Q: The target is a PemK-like plasmid maintenance toxin from Hyphomicrobiales: MLPAEIKVGHVFRYSYLWHWQHREGREEGDKDRPCLVLALVAMQEDGSPVVRVLPITHSPPSDPDDAIEIPAAVKLRLRLDGERSWIVLTESNRFAWPGPDIRPLETESGYYGPLPPSLFAAVKRRFIAIATGQAHTSTSRTA

The starting binder is a nanobody: DVQLVESGGGLVQPGGSLRLSCAASESIADIPVMAWYRQGPGEQRELVAVILGLSDTDYADSVKGRFTISRDNAKNMVYLLMSNLRPEDTAVYYCNRSPNVPWGQGTQVTVSS

The predicted pose of the binder on its target:
């Protein structure tokens, strides 16, 4: 199923475009990955919401402040794989929902599920700290 | 180069209300976090309110429940609605996306009987 509605704080499958790929002129990422819906950032005139999403990766951050590790228990509940994963805080993709890069899941909702409220709150606090320190890079996706 | 111009300050009695405005010269839709800061006499500038996206807000403990930050991306505006104002809220108020970006002139709020 593809997600029918935006669920902030939920993890979904998405063809994330890394900033370095964008700088090389790419319009598509290398593969699909879990991504977190961080925030609704605008509404277009036609009522289409614009969202910001954060990528989840198996690559540990060089600086531990640049990402938040997802606890193994949370990964199990979301039915993500067994490898260590981090929510990256230093870059994001922004796009009009749903866009062409969202991928279906076998779930009825089209999402893996929500982060626990305390983890999502920590992600938001750390993201705000980074974004207000000018360390964050936003990539706009074409529709 | 986004320029931010604060307005809406003034003299108000304790218990009063003001709405501060922050006008941006360019679109702020791409800016993930906007914030209000304030600097009282002889004090360092402090973070007062933040908004992530359109509606996810947080506040300094000293203003929680009395101040409301909002943003209107269509008008390129950020607002701070201040209610139940107190003498200790007297300060120059600034909006910015980051303390590392040049500050505007700010807008003076004075709460005095």
């Amino acid at each position: 199923m593809l997600p029918a509605e935006i669920k902030v704080g939920h993890v979904f499958r998405y063809s994330y475009l890394w900033h370095w790929q964008h700088r090389e002129g790419r319009e598509e990422g290398d593969k699909d990955r879990p991504c977190l819906v961080l925030a609704l950032v605008a509404m277009q005139e036609d009522g289409s919401p614009v969202v910001r999403v954060l990528p989840i990766t198996h690559s540990p951050p060089s600086d531990p402040d640049d990402a938040i590790e997802i606890p193994a228990a949370v990964k199990l509940r979301l039915r993500l794989d067994g490898e260590r994963s981090w929510i990256v805080l230093t870059e994001s993709n922004r796009f009009a929902w749903p866009g062409p890069d969202i991928r279906p899941l076998e779930t009825e909702s089209g999402y893996y599920g929500p982060l626990p409220p305390s983890l999502f709150a920590a992600v938001k606090r750390r993201f705000i700290a980074i974004a207000t320190g000018q360390a964050h890079t936003s990539t706009s996706r074409t529709a | 180069d986004v320029q931010l111009v604060e307005s809406g300050g003034g003299l108000v009695q304790p218990g009063g209300s003001l709405r501060l405005s922050c006008a941006a010269s360019e679109s702020i839709a791409d800016i993930p976090v906007m914030a209000w800061y304030r600097q009282g006499p002889g004090e360092q500038r402090e973070l007062v309110a933040v908004i992530l996206g359109l509606s996810d807000t947080d506040y300094a403990d000293s203003v929680k429940g009395r101040f409301t930050i909002s943003r209107d991306n269509a008008k390129n505006m950020v607002y701070l609605l201040m209610s139940n104002l107190r003498p200790e809220d007297t300060a120059v108020y600034y909006c910015n996306r980051s303390p590392n970006v040049p500050w505007g002139q700010g807008t003076q709020v004075t709460v005095s009987s």

How does it sit on the target?

A: All structures and outcomes here are computed predictions, and none comes from an experiment. Numbering runs sequentially along each chain, not by an antibody scheme.

The binder's P32 and V33 in CDR1, with V50 and L52 in CDR2, cover a largely hydrophobic patch around the target's helical F127 and I128. Binder L54 lies along a target strand, making a backbone-to-backbone hydrogen bond with L40, while framework N73 bonds to the backbone of target V41. Salt bridges link binder D30 to target R94 and binder D56 to target K124. In CDR3, S98 and P99 rest against target T132, and the serine hydrogen-bonds to its backbone.

Q: What does the binder substitution V50->L in CDR2 do?

A: It scores above the start and becomes the current lead. Leucine, one carbon larger, meets target I128 just as valine does. Nearby, binder P32 gains contact with target A131, while binder V33 loses target F127 and A131. These small shifts offer no clear cause for the gain.

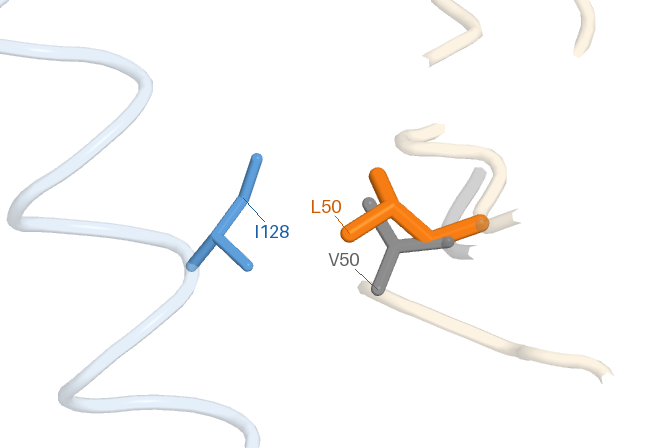
V50->L beside target I128, with the old side chain gray, the new one orange and the target blue. Only one of the repeated predictions is pictured each time, with dashes for its possible hydrogen bonds; the text follows the consensus of the predictions, so the two can differ.

Q: What about L52->F in CDR2, with S98->R and N100->A in CDR3?

A: That candidate is inferior by the score. Phenylalanine keeps the leucine's partners and adds target A39. Arginine reaches target Q134 but gives up the serine's hydrogen bond to T132, and alanine loses the asparagine's faint contacts. The missing bond may matter, though the three effects cannot be separated.

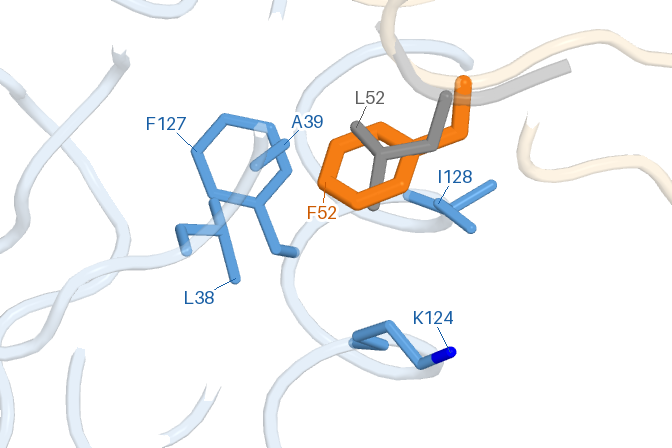
L52->F among target L38, A39, K124, F127 and I128.

Q: And D30->Y, L54->Y and N100->R, one in each CDR?

A: Together they are expected to hurt. Binder Y30 trades the salt bridge with target R94 for a backbone hydrogen bond with target R52. Binder Y54 adds target M43, and R100 bonds to the backbone of target G133, while binder L52 loses target L38. Losing the charge pair plausibly outweighs the additions, but no substitution is isolated.

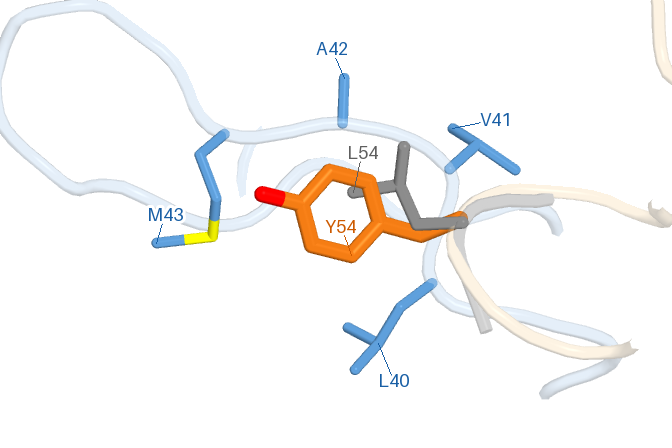
L54->Y alongside target L40, V41, A42 and M43.

Q: How does P32->Y in CDR1 fare alone?

A: It scores far below the current lead. Proline nestles against target R52, F127 and A131, whereas with tyrosine the binder cannot be placed reliably. The site probably lacks room for a large aromatic ring.

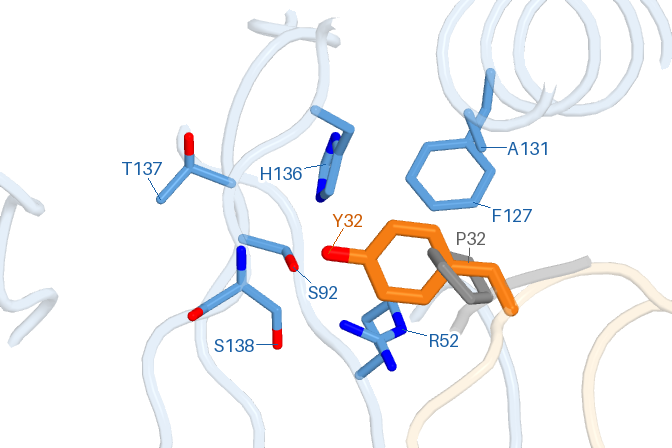
P32->Y with nearby target residues including R52, F127, A131 and H136.

Q: What happens with D30->Q in CDR1, plus G53->W and L54->I in CDR2?

A: The calculation strongly disfavors it and yields no dependable bound arrangement. Glutamine removes the charge that pairs with target R94, tryptophan adds bulk where glycine just grazes target L40 and V41, and isoleucine reshapes a side chain lying along that strand. Crowding by tryptophan is a reasonable suspicion, unproven by this combination.

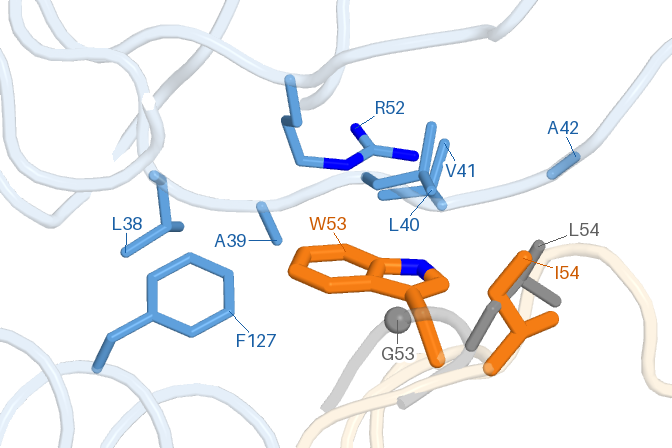
G53->W and L54->I near target L38 through A42, R52 and F127.

Q: What about N100->Y in CDR3?

A: It scores about level with the current lead and is not kept. Asparagine only brushes target T132 and G133, while tyrosine settles against G133. Glycine offers a ring little surface, which may be why the contact adds nothing evident.

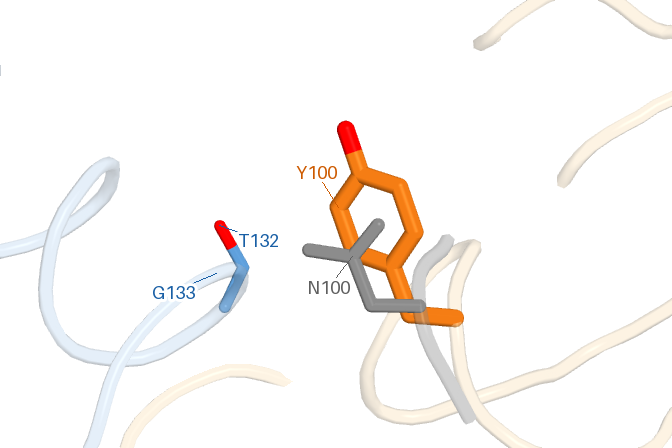
N100->Y beside target T132 and G133.

Q: And L50->G in CDR2?

A: The score is essentially unchanged, so leucine stays. Glycine nearly loses touch with target I128, and the surroundings adjust. Binder V33 regains target F127 and A131 but leaves T132, and binder P32 loses A131. Framework Y37 replaces binder S98 in bonding to the T132 backbone. This rearrangement may compensate for the missing side chain.

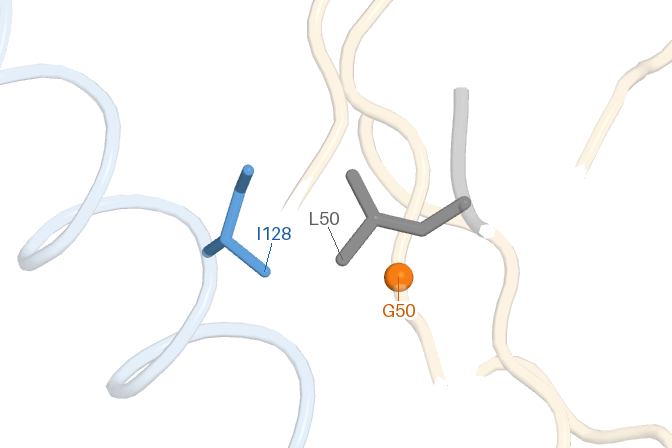
L50->G next to target I128.

Q: What does G53->L do in the same loop?

A: The candidate is expected to be a much weaker binder. Glycine lies close to target L40 and V41 with little contact, and leucine leaves no trustworthy model of the complex. A side chain here may collide with the strand, or the loop may need backbone angles that only glycine adopts easily.

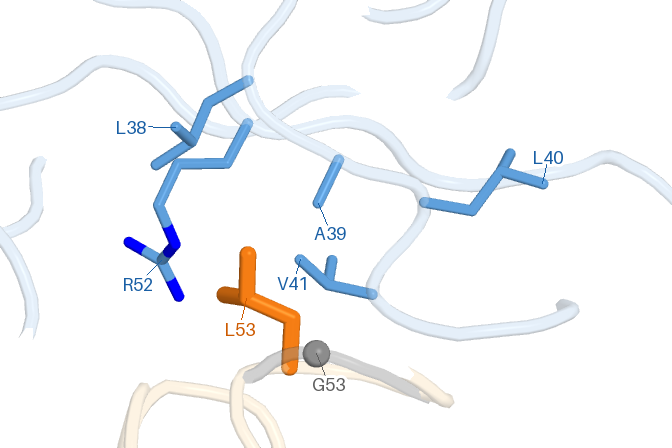
G53->L near target L38, A39, L40, V41 and R52.

Q: How about P32->L in CDR1?

A: It scores below the current lead. Leucine keeps target R52 and F127 and exchanges A131 for V41. Binder N100 gains a hydrogen bond to target G133, but binder N73 loses its bond to V41 and binder L52 loses target L38. Leucine's shape may fit at its neighbors' expense.

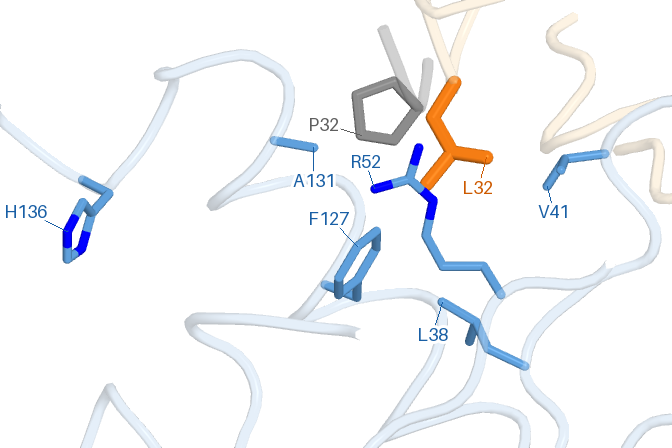
P32->L among target L38, V41, R52, F127, A131 and H136.

Q: And S98->Q in CDR3?

A: This substitution is disfavored by the calculation. Glutamine still touches target T132 and extends to Q134, but lacks the hydrogen bond to the T132 backbone. Serine's short hydroxyl side chain seems better placed for that bond.

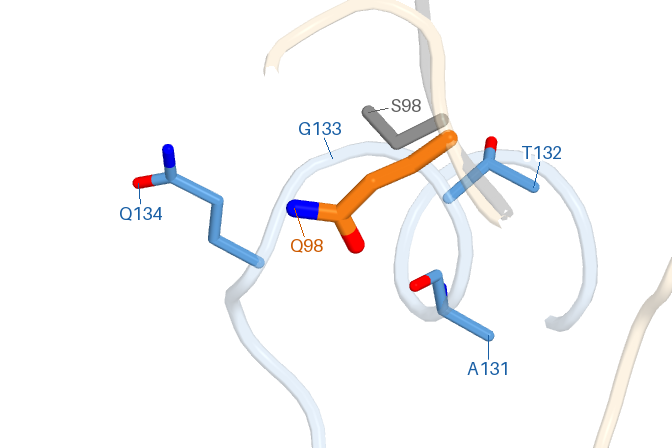
S98->Q beside target A131 through Q134.

Q: What does L54->I in CDR2 do by itself?

A: It is superior by the score and joins L50 in the current lead. The backbone bond with target L40 persists, as does packing against L40, V41 and A42, so the contacts do not explain the gain. Isoleucine branches near the backbone and favors extended conformations, which may suit pairing with a strand.

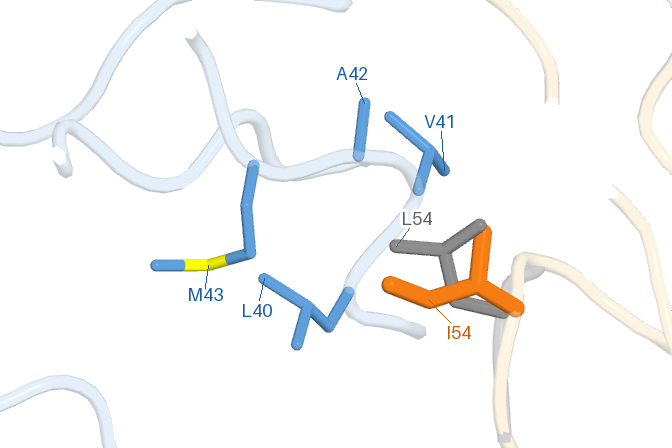
L54->I alongside target L40 through M43.

Q: What about S98->N in CDR3?

A: It is expected to hurt, and is not kept. Asparagine stays against target T132 without serine's hydrogen bond. Arginine and glutamine lose that bond too, suggesting that polarity is insufficient without suitable geometry.

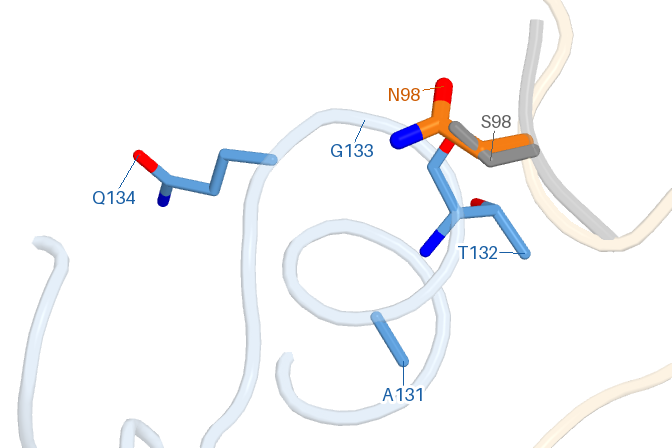
S98->N beside target A131 through Q134.

Q: And P32->I in CDR1, with S98->N and P99->I in CDR3?

A: The calculation favors this candidate, and all three substitutions enter the current lead. Binder I32 keeps target R52 and F127 and swaps A131 for V41, while N98 again lacks serine's bond. Where P99 only skims target T132, I99 forms a backbone-to-backbone hydrogen bond with it and lies against G133 and Q134. Unlike proline, isoleucine has a backbone NH to donate, which may enable this pairing.

Binder D30 and N100 also gain hydrogen bonds with target R52 and G133, respectively, while binder L52 and D56 lose packing against target L38 and K124. Since S98->N alone is disfavored, one or both isoleucines probably supply the benefit.

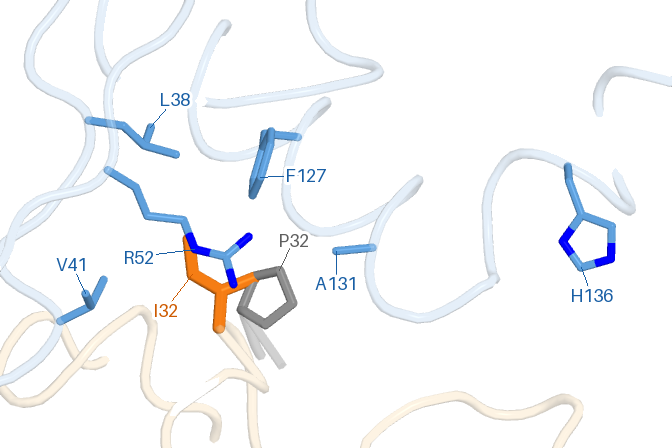
P32->I among target L38, V41, R52, F127, A131 and H136.

Q: How do I32->Y, I54->L and N98->Y fare, across the three CDRs?

A: They are far inferior by the score, with no reliable placement of the binder. The replaced residues contact target V41, R52 and F127, the strand around L40, and T132, respectively. Tyrosine at 32 is already strongly disfavored alone, and leucine at 54 undoes a gain, so the effect of Y98 cannot be read.

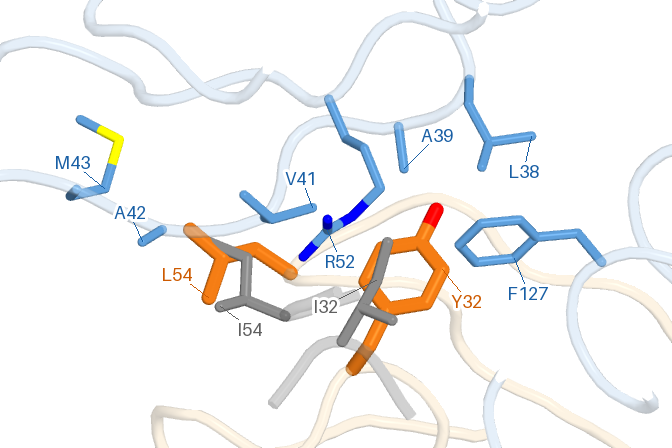
I32->Y and I54->L with target residues including V41, A42, R52 and F127.

Q: What about G53->V in CDR2?

A: It is expected to hurt greatly. Glycine's light contact with the target strand gives way to an uncertain binding arrangement. Valine is smaller than leucine or tryptophan yet shares their outcome, supporting a need for glycine's small size or flexibility.

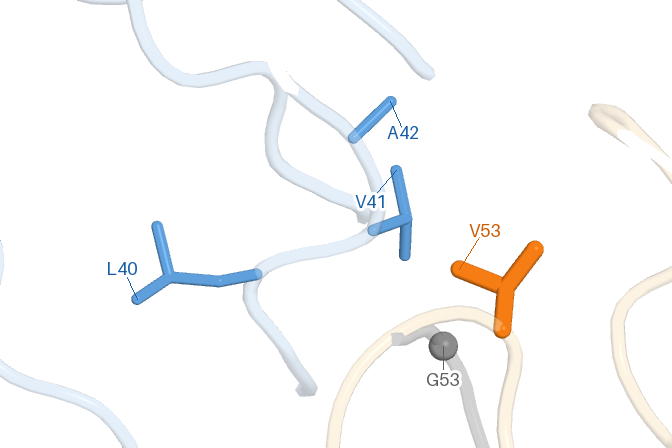
G53->V near target L40, V41 and A42.

Q: And I99->S in CDR3?

A: This candidate scores far below the current lead. Serine only grazes target T132, losing the backbone bond and the contacts with G133 and Q134. It also has a backbone NH, so that group alone is insufficient. Isoleucine's branched, hydrophobic side chain probably holds the segment in position.

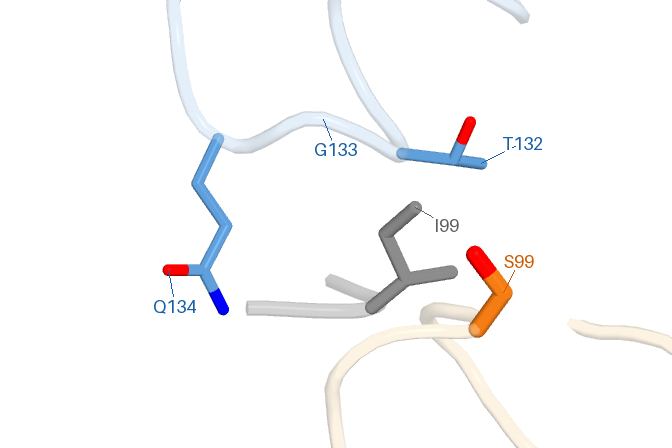
I99->S beside target T132, G133 and Q134.

Q: What does R97->Y in CDR3 do?

A: The candidate is expected to be a stronger binder and becomes the current lead. Both residues make only marginal contact with target A131 and T132, and binder N73 loses its bond to target V41, so the contacts do not account for the gain. Removing a positive charge or changing how the loop is supported might contribute.

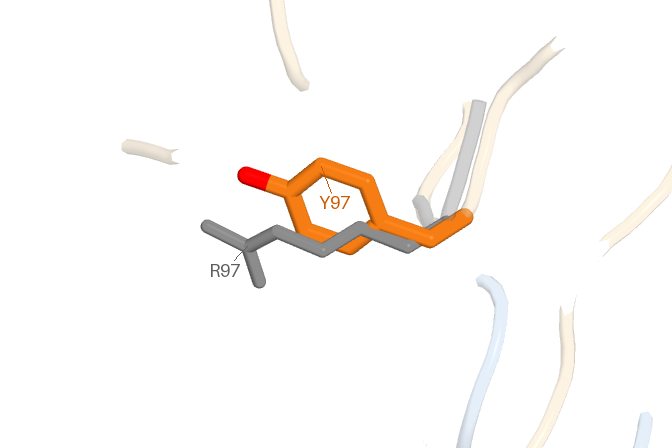
R97->Y, with no target residue near enough to be drawn.

Q: Which design is best overall?

A: It carries P32->I, V50->L, L54->I, R97->Y, S98->N and P99->I: DVQLVESGGGLVQPGGSLRLSCAASESIADIIVMAWYRQGPGEQRELVALILGISDTDYADSVKGRFTISRDNAKNMVYLLMSNLRPEDTAVYYCNYNINVPWGQGTQVTVSS

It scores far above the start, with a confidently predicted interface in which framework Y37 also hydrogen-bonds to target Q134.

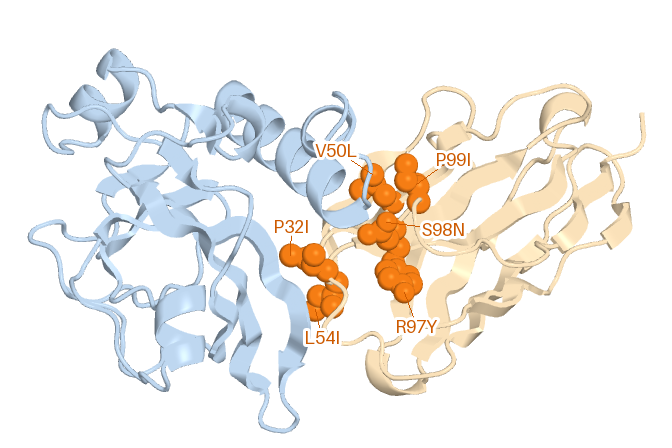
The whole final complex, with the target pale blue, the binder pale orange and side chains that differ from the start as orange spheres.

Q: What does this target want from a binder?

A: The predictions favor aliphatic side chains over the target's helix and neighboring strand, with backbone hydrogen bonds on either side. Binder I32, V33, L50 and L52 cover the region around target F127 and I128, although position 50 also tolerates glycine. Isoleucine is favored at binder 54, pairing with target L40, and at 99, pairing with target T132. The best design retains aspartates at 30 and 56 opposite target R94 and K124, and tyrosine is preferred to arginine at 97 for unclear reasons.

The predictions disfavor replacing binder G53, putting tyrosine or leucine at 32, or putting serine at 99. At 98, serine scores above asparagine and glutamine in single substitutions, so the retained N98 is no evidence of a benefit. Larger side chains that simply reach more target residues bring no predicted gain in these candidates, where shape and backbone pairing appear to matter more.